The target is bS6, a protein of the small ribosomal subunit, here from Bacteroidota.

Target sequence: MSNYEIVFLANPVLSDQQLDETSNKYLDFLKTKKSEVVNFESWGLKKLAYPIQNKTTAFYFLIEIKTEEVSGLSELEILFKRDERVLRWLVTKMDKHAVDYAVSRIKRLKKNKEESKK

The site covers one face of its beta sheet, with a loop on one side and a helix near the end of the chain on the other. The binder is a 70-residue miniprotein.

Starting binder: GPDVDIPPLRLIAMLQFPDFPFDSYDMLVFMLDRDLNVSGVTNDEDDVTIEKGYVVVYKDGKVDVYEIDQ

Backbone model:
């Protein structure tokens, strides 16, 4: 069982509905591949340091998974490559330090959200 | 350091700067604007050029965050 971080950039011209369709496609795909989605974050529209496909902004999505099956990730990369809504993507295996940071980040985000509602 | 929630900068920067040799250096320095967008990466603190935002230094498994307000 290994942990992976997946970040992908979606075209800034996509509607909220199209963004939901895009992210749900990949979340559903990962679930069918015996992957546990540990965390999903939509970071919204972000400024890029340099243009990617002539775009200066993009929608960022983070998916963190645990999986036993590496072949599912190879299929995911093929799906990203063929998806015109996706500008760029990166799949990275997490070492122990990356996992510890991610766990701490999730706890901080949940704590901050709960404090905001008070 | 500043009380700000820094996103996973290495992953973000690897995606934006695919030609930067992230594994070649003991220290990485990230430049961020006030909205936490990554604007640059370097291995040399003297390369920092931002006037407002954050500088994040990764060295020896340690993360240090500096707020810049010129």

All the structures and binding effects described here are predicted by computation, and none has been measured. Each design applies one or two swaps to the running best and is compared with it. At first the running best is the starting binder, which the calculation cannot place on the target with confidence.

With leucine in place of Met14, in the binder's first helix, the design ranks lower. The swap trades a flexible hydrophobic side chain for a branched one, but neither version has a reliable position on the target, so there are no contacts to explain the result.

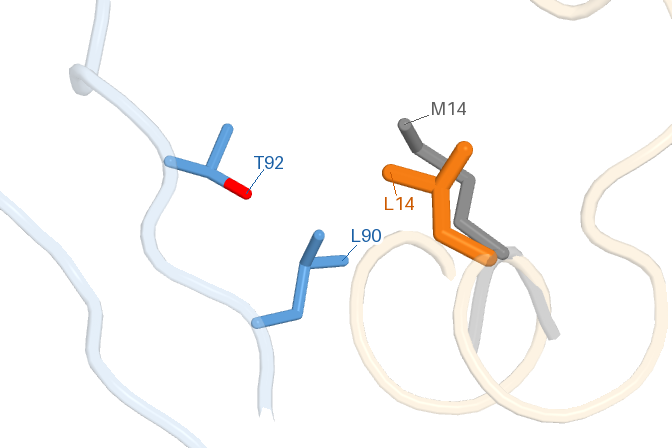
Leucine in place of Met14 near target Leu90 and Thr92, with the old side chain in gray, the new one in orange and target residues in blue. These views use one predicted model apiece and draw its polar contacts as dashes; the text goes by what most predictions agree on, which may be fewer bonds.

Histidine in place of Asn37, in a binder loop, is disfavored by the calculation. A small amide becomes a larger polar ring, and the binder's placement is uncertain both before and after.

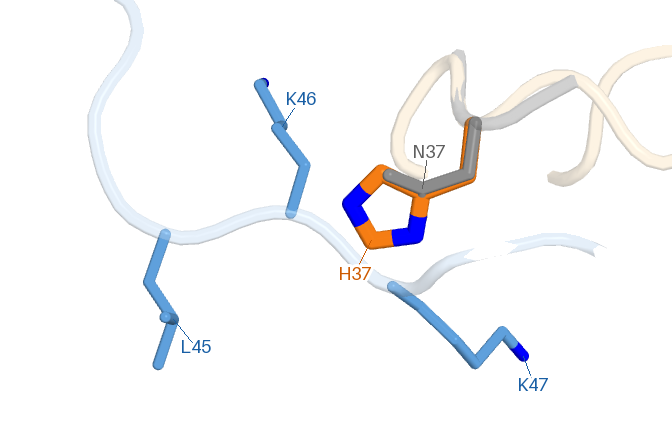
Histidine in place of Asn37, with target Leu45, Lys46 and Lys47.

Phenylalanine in place of the binder's Gln16, in the first helix, gives a predicted loss. The ring offers more hydrophobic surface but gives up the amide's ability to hydrogen bond. Without a dependable complex, the cause stays open.

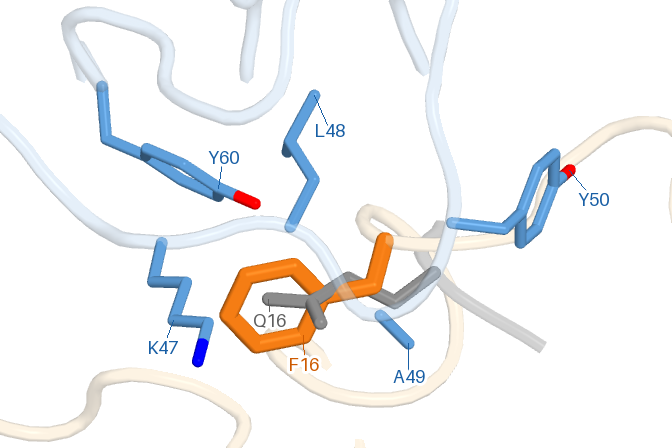
Phenylalanine in place of Gln16, with target Leu48, Ala49, Tyr50 and Tyr60.

Serine in place of Pro7, near the start of the same binder helix, ranks lower. Serine allows the backbone more freedom and adds a small hydroxyl, yet no clear binding mode emerges.

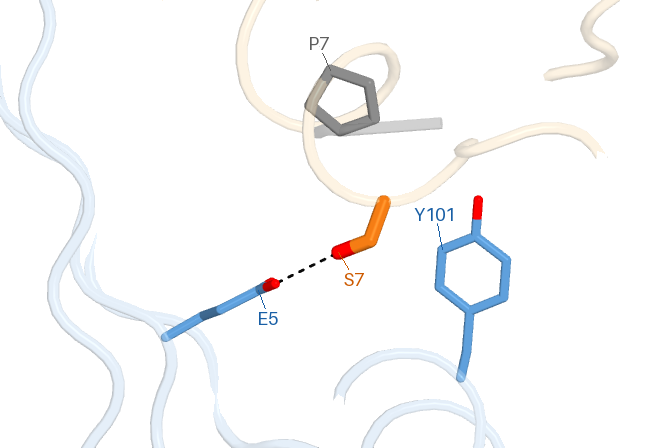
Serine in place of Pro7 near target Glu5 and Tyr101, with the old binder laid onto the new pose.

The calculation disfavors phenylalanine in place of the binder's Leu11, a turn further along. The side chain stays hydrophobic and grows bulkier, while the complex remains too uncertain to interpret.

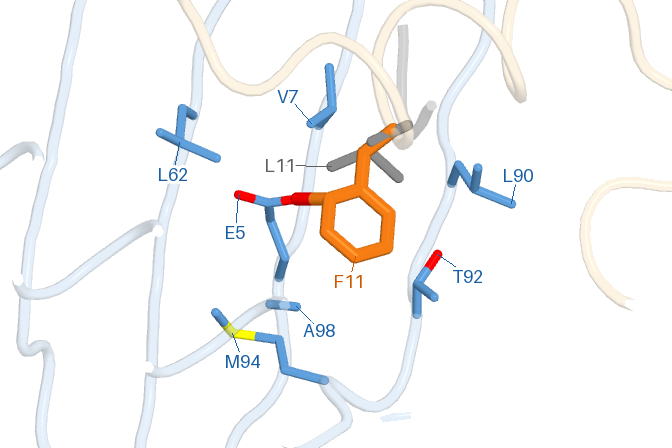
Phenylalanine in place of Leu11, with target Glu5, Val7, Leu62 and Leu90.

Isoleucine in place of the binder's Gln16 comes out as a predicted loss. Like phenylalanine, it replaces a polar side chain with a hydrophobic one and leaves the placement unresolved. The starting binder is still the running best.

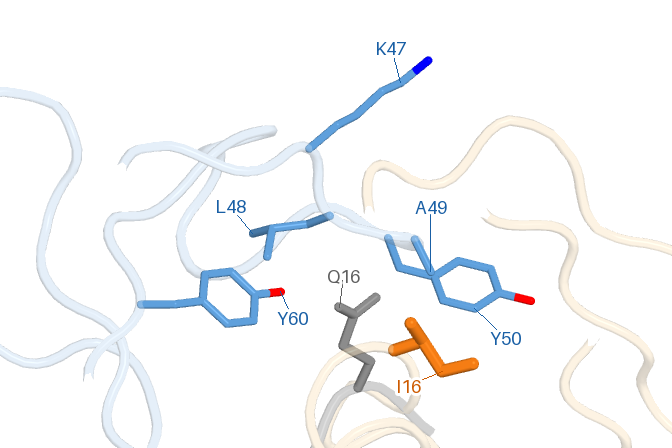
Isoleucine in place of Gln16, with target Leu48, Ala49, Tyr50 and Tyr60.

Isoleucine in place of Pro8, together with valine in place of Ser39, ranks far higher. The binder now has a well-defined position, with its first helix lying across the target's sheet. Ile8, in that helix, rests against target Trp43 and Arg105, while Val39, in the binder's second strand, only grazes target Ala49.

Isoleucine suits a broad tryptophan ring, and removing a proline may steady the helix. Valine, for its part, is at home in a strand. Because the swaps arrive together, neither can take the credit alone. Both are carried forward in the new running best.

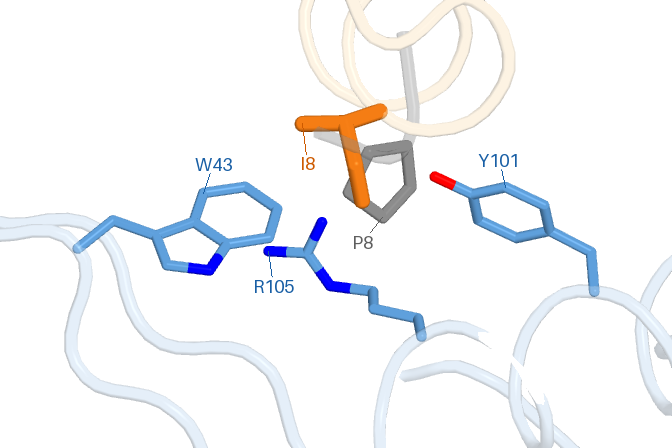
Isoleucine in place of Pro8, with target Trp43, Tyr101 and Arg105.

Asparagine in place of the binder's Ile12 brings a large predicted loss. Ile12 reaches from the helix to the rings of target Trp43 and Tyr60, and with asparagine the binder can no longer be placed reliably. A short polar side chain is probably a poor cover for this aromatic patch.

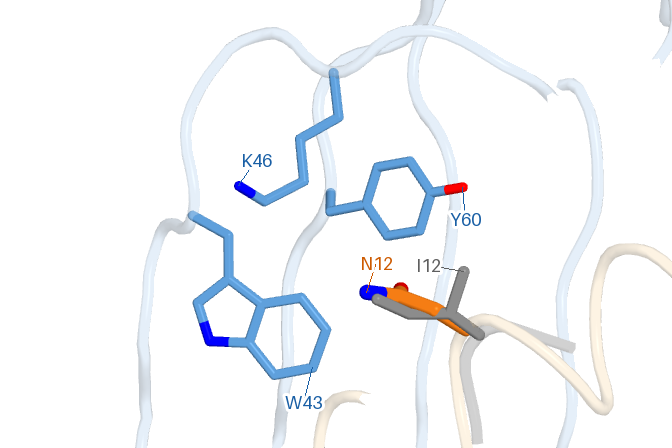
Asparagine in place of Ile12, with target Trp43, Lys46 and Tyr60.

With valine in place of the binder's Gln16, the design ranks far lower. In the running best, Gln16 lies against target Leu48 and hydrogen bonds to Tyr60 and the backbone of Ala49, while its own backbone bonds to target Tyr50. Valine has neither the reach nor the amide of glutamine, and the defined binding mode disappears. The side-chain hydrogen bonds likely help fix this end of the helix against the target's loop.

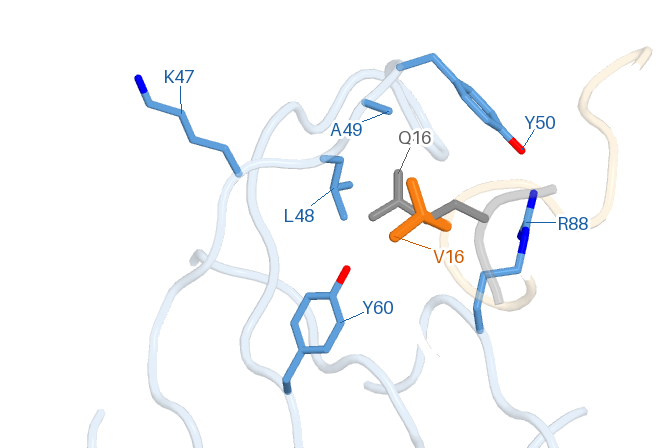
Valine in place of Gln16, with target Leu48, Ala49, Tyr50 and Tyr60.

Phenylalanine in place of the binder's Leu15 is strongly disfavored by the calculation. Leu15 nestles among target Leu9, Tyr60, Arg88, Trp89 and Leu90, and its backbone hydrogen bonds to Arg88. With phenylalanine, the placement becomes uncertain. Both side chains are hydrophobic, so the trouble is probably shape: a hollow that fits leucine may have no room for a rigid ring.

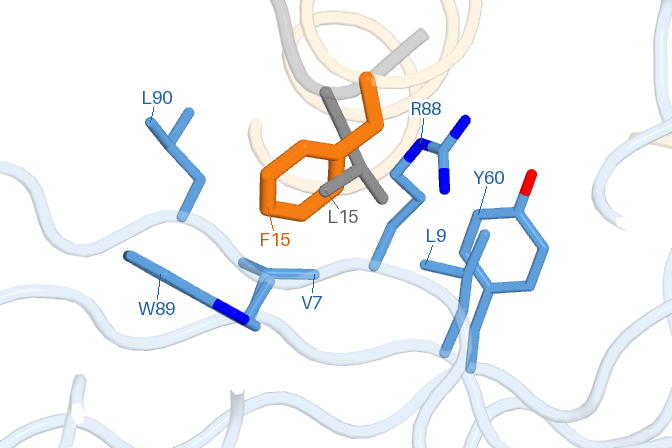
Phenylalanine in place of Leu15, with target Val7, Leu9, Tyr60, Arg88, Trp89 and Leu90.

Tyrosine in place of the binder's Pro7 ranks higher. Proline touches only target Tyr101. Tyrosine keeps that contact, extends to target Glu5, Leu62 and Arg105, and hydrogen bonds to Glu5 and Glu64. The fit makes chemical sense, since the ring can fill the space between the target's sheet and helix while the hydroxyl meets the acidic groups. Serine, tried earlier in the starting binder, has a hydroxyl but nothing like this reach.

Nearby contacts shift too. Binder Asp5 gives up its hydrogen bond and contact with target Tyr101 and its salt bridge to Arg108, and comes to lie against Arg105. Binder Leu11 now meets target Trp43, and binder Ile12 meets target Lys46. Tyr7 joins the running best.

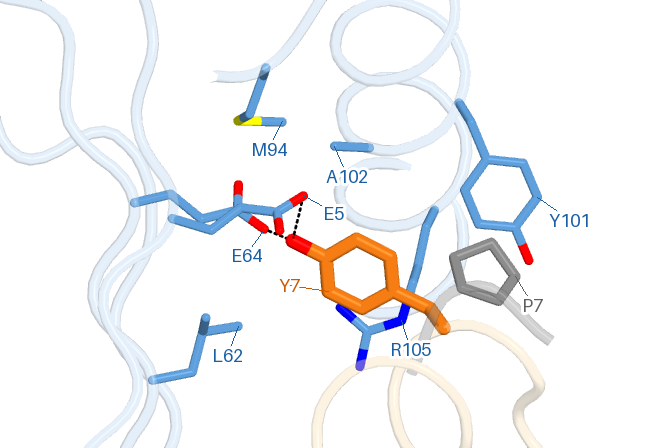
Tyrosine in place of Pro7, with target Glu5, Leu62, Glu64, Tyr101 and Arg105.

Valine in place of Ile12, paired with glycine in place of Phe17, produces a large predicted loss. Binder Ile12 sits against target Trp43, Lys46 and Tyr60, and Phe17, in the loop just after the helix, touches target Ala49. Both swaps remove hydrophobic surface, and glycine also loosens the backbone. The complex loses its definition, though the pair does not reveal which swap is responsible.

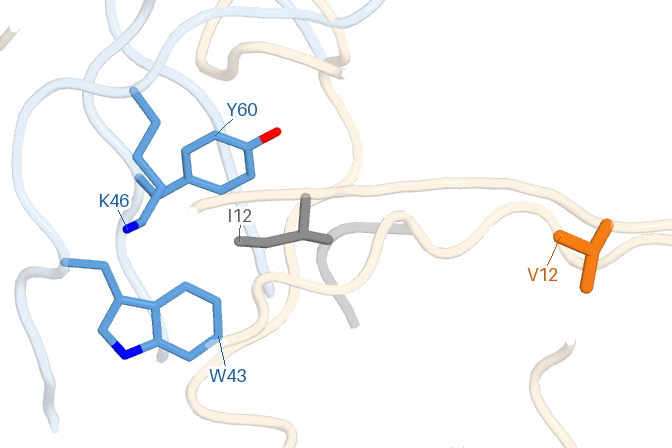
Valine in place of Ile12 near target Trp43, Lys46 and Tyr60, with the variant laid onto the earlier design's pose.

Aspartate in place of the binder's Asn37 is favored by the calculation. Asparagine already touches target Lys47 and hydrogen bonds to its backbone. Aspartate keeps both interactions, adds a salt bridge to the same lysine and also contacts target Lys46. It has nearly the shape of asparagine, so the benefit plausibly comes from bringing a negative charge to these lysines without disturbing the fit.

Elsewhere, binder Asp35 gains its own salt bridge to target Lys47, and binder Leu15 is in contact with target Leu90. This design becomes the running best.

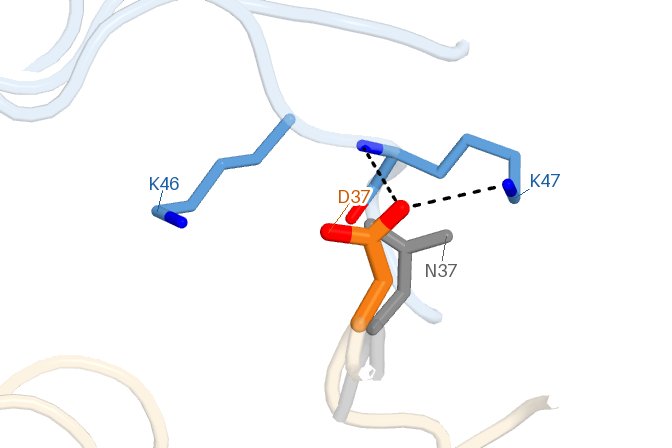
Aspartate in place of Asn37, with target Lys46 and Lys47.

Proline in place of Ile8 and asparagine in place of Asp37, both returns to the starting residue, make a design that ranks far lower. Pro8 still touches target Trp43, as isoleucine does. Asn37 keeps the hydrogen bond to the backbone of target Lys47 but loses the salt bridge and the contact with Lys46. Binder Asp33 and Asp35 lose their salt bridges to Lys47 as well.

The weakened charge pairing is consistent with the earlier comparison at position 37. Proline may add a cost in the helix that the contacts do not show, but this design cannot separate the two effects.

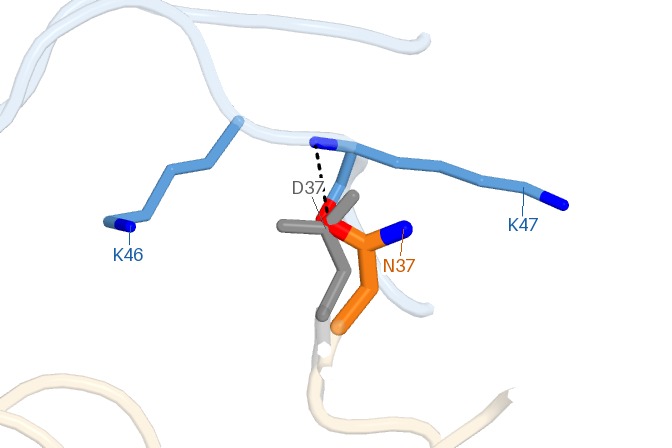
Asparagine in place of Asp37, with target Lys46 and Lys47.

The calculation strongly disfavors glutamate in place of the binder's Asp37. Glutamate still lies against target Lys46 and Lys47, but both the salt bridge and the hydrogen bond to the Lys47 backbone are gone. A contact gained between binder Ile8 and target Arg105 does not make up for the change. The charge is the same, so the extra methylene probably carries the carboxylate past its partners. Length appears to matter here along with charge.

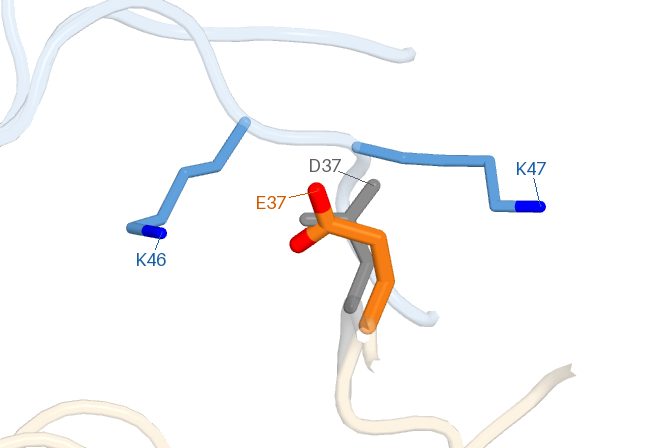
Glutamate in place of Asp37, with target Lys46 and Lys47.

With histidine in place of the binder's Asp5, there is a large predicted loss. Asp5, in the loop leading into the first helix, lies against target Arg105 and forms a salt bridge with it. Histidine has no negative charge to offer, and the binder's position becomes unreliable. This suggests that the charge pair helps secure the front end of the helix.

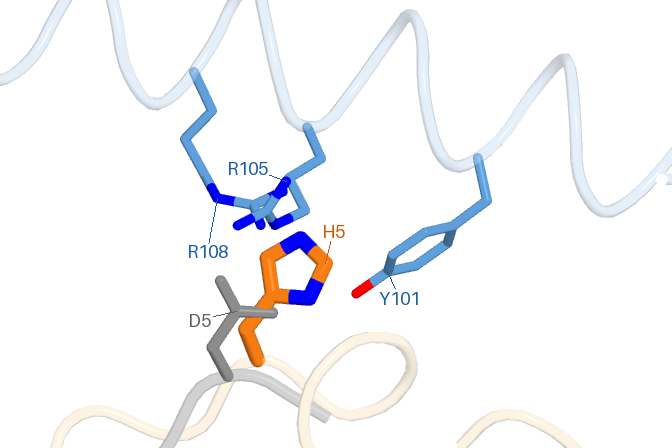
Histidine in place of Asp5 near target Tyr101, Arg105 and Arg108, with the variant laid onto the earlier design's pose.

Leucine in place of Gln16, combined with lysine in place of Asp33, ranks far lower. Leucine cannot make the glutamine's side-chain hydrogen bonds to target Ala49 and Tyr60. In the binder's loop, Lys33 puts a positive charge where aspartate forms a salt bridge with target Lys47. No dependable complex remains, and either swap could be the cause, although every hydrophobic replacement tried alone at position 16 also ranks lower.

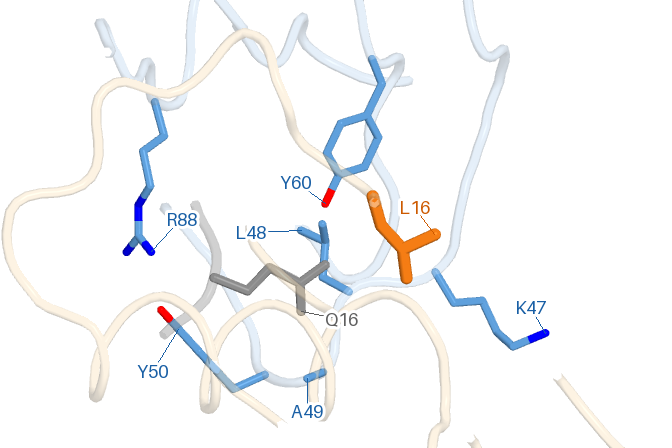
Leucine in place of Gln16 near target Leu48, Ala49, Tyr50 and Tyr60, with the variant laid onto the earlier design's pose.

Tyrosine in place of Phe17, along with threonine in place of Val38, is strongly disfavored. Each swap introduces a hydroxyl into a binder loop. Phe17 rests on target Ala49 and Tyr50, whereas tyrosine only brushes them. Val38 lightly touches target Lys47 and Ala49, and threonine makes no lasting contact. Next door, binder Asp37 loses its hydrogen bond and salt bridge to target Lys47. The added polarity may unsettle this edge of the interface, but the blame cannot be assigned to one swap.

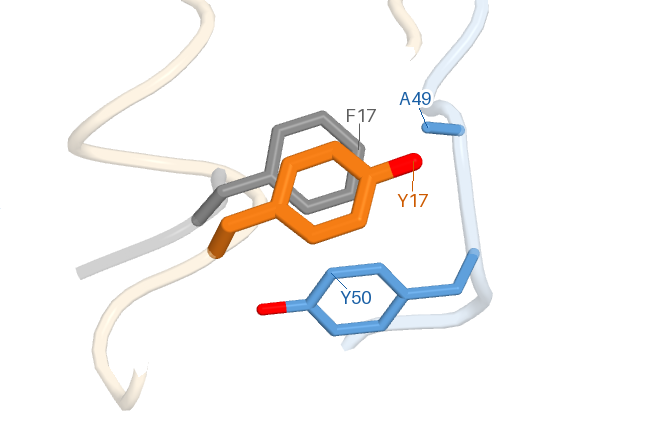
Tyrosine in place of Phe17, with target Ala49 and Tyr50.

Glutamate in place of the binder's Val38 results in a large predicted loss. Valine only skims target Lys47 and Ala49, yet with glutamate the binder has no trustworthy placement. Such light contacts do not explain so large an effect. Valine may support the shape of the loop that presents the aspartates, and an extra negative charge near the target's lysines is evidently not enough to earn a higher rank.

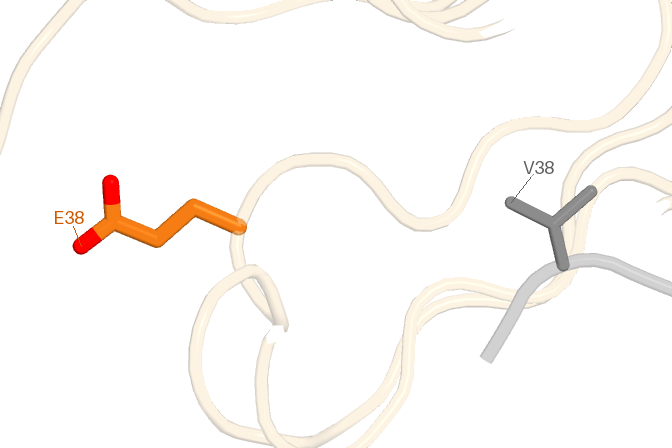
Glutamate in place of Val38, with the variant laid onto the earlier design's pose and no target residue close enough to be drawn.

The best design overall carries tyrosine in place of Pro7, isoleucine in place of Pro8, aspartate in place of Asn37 and valine in place of Ser39. It ranks far higher than the starting binder, and its interface is predicted with confidence.

Final binder: GPDVDIYILRLIAMLQFPDFPFDSYDMLVFMLDRDLDVVGVTNDEDDVTIEKGYVVVYKDGKVDVYEIDQ

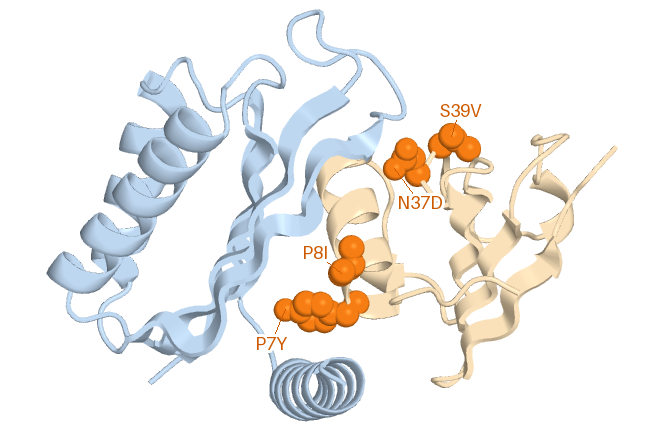
The whole final complex, with the target in pale blue, the binder in pale orange and the side chains that differ from the start as orange spheres.

On this target, the predictions favor a helix that lays a well-fitted hydrophobic face across the sheet. Binder Ile8, Leu11 and Ile12 gather around target Trp43, Met14 meets target Leu90, and Leu15 fills the hollow formed by target Val7, Leu9, Arg88, Trp89 and Leu90. Just beyond the helix, binder Phe17 covers target Ala49 and Tyr50.

They also favor specific polar partners around that core. Tyrosine at binder position 7 combines ring contacts with hydrogen bonds to target Glu5 and Glu64, and glutamine at 16 bonds to target Ala49 and Tyr60. Aspartate at 5 pairs with target Arg105, while aspartates at 33, 35 and 37 converge on target Lys47, with the short side chain preferred at 37.

The swaps to avoid, by these predictions, are a small polar residue at binder position 12, an aromatic ring at 15, a hydrophobic side chain at 16, histidine at 5, and glutamate at 37 or 38. Matching the target's hydrophobicity or charge is only a start, and the favored side chains also have the length and shape to meet their partners.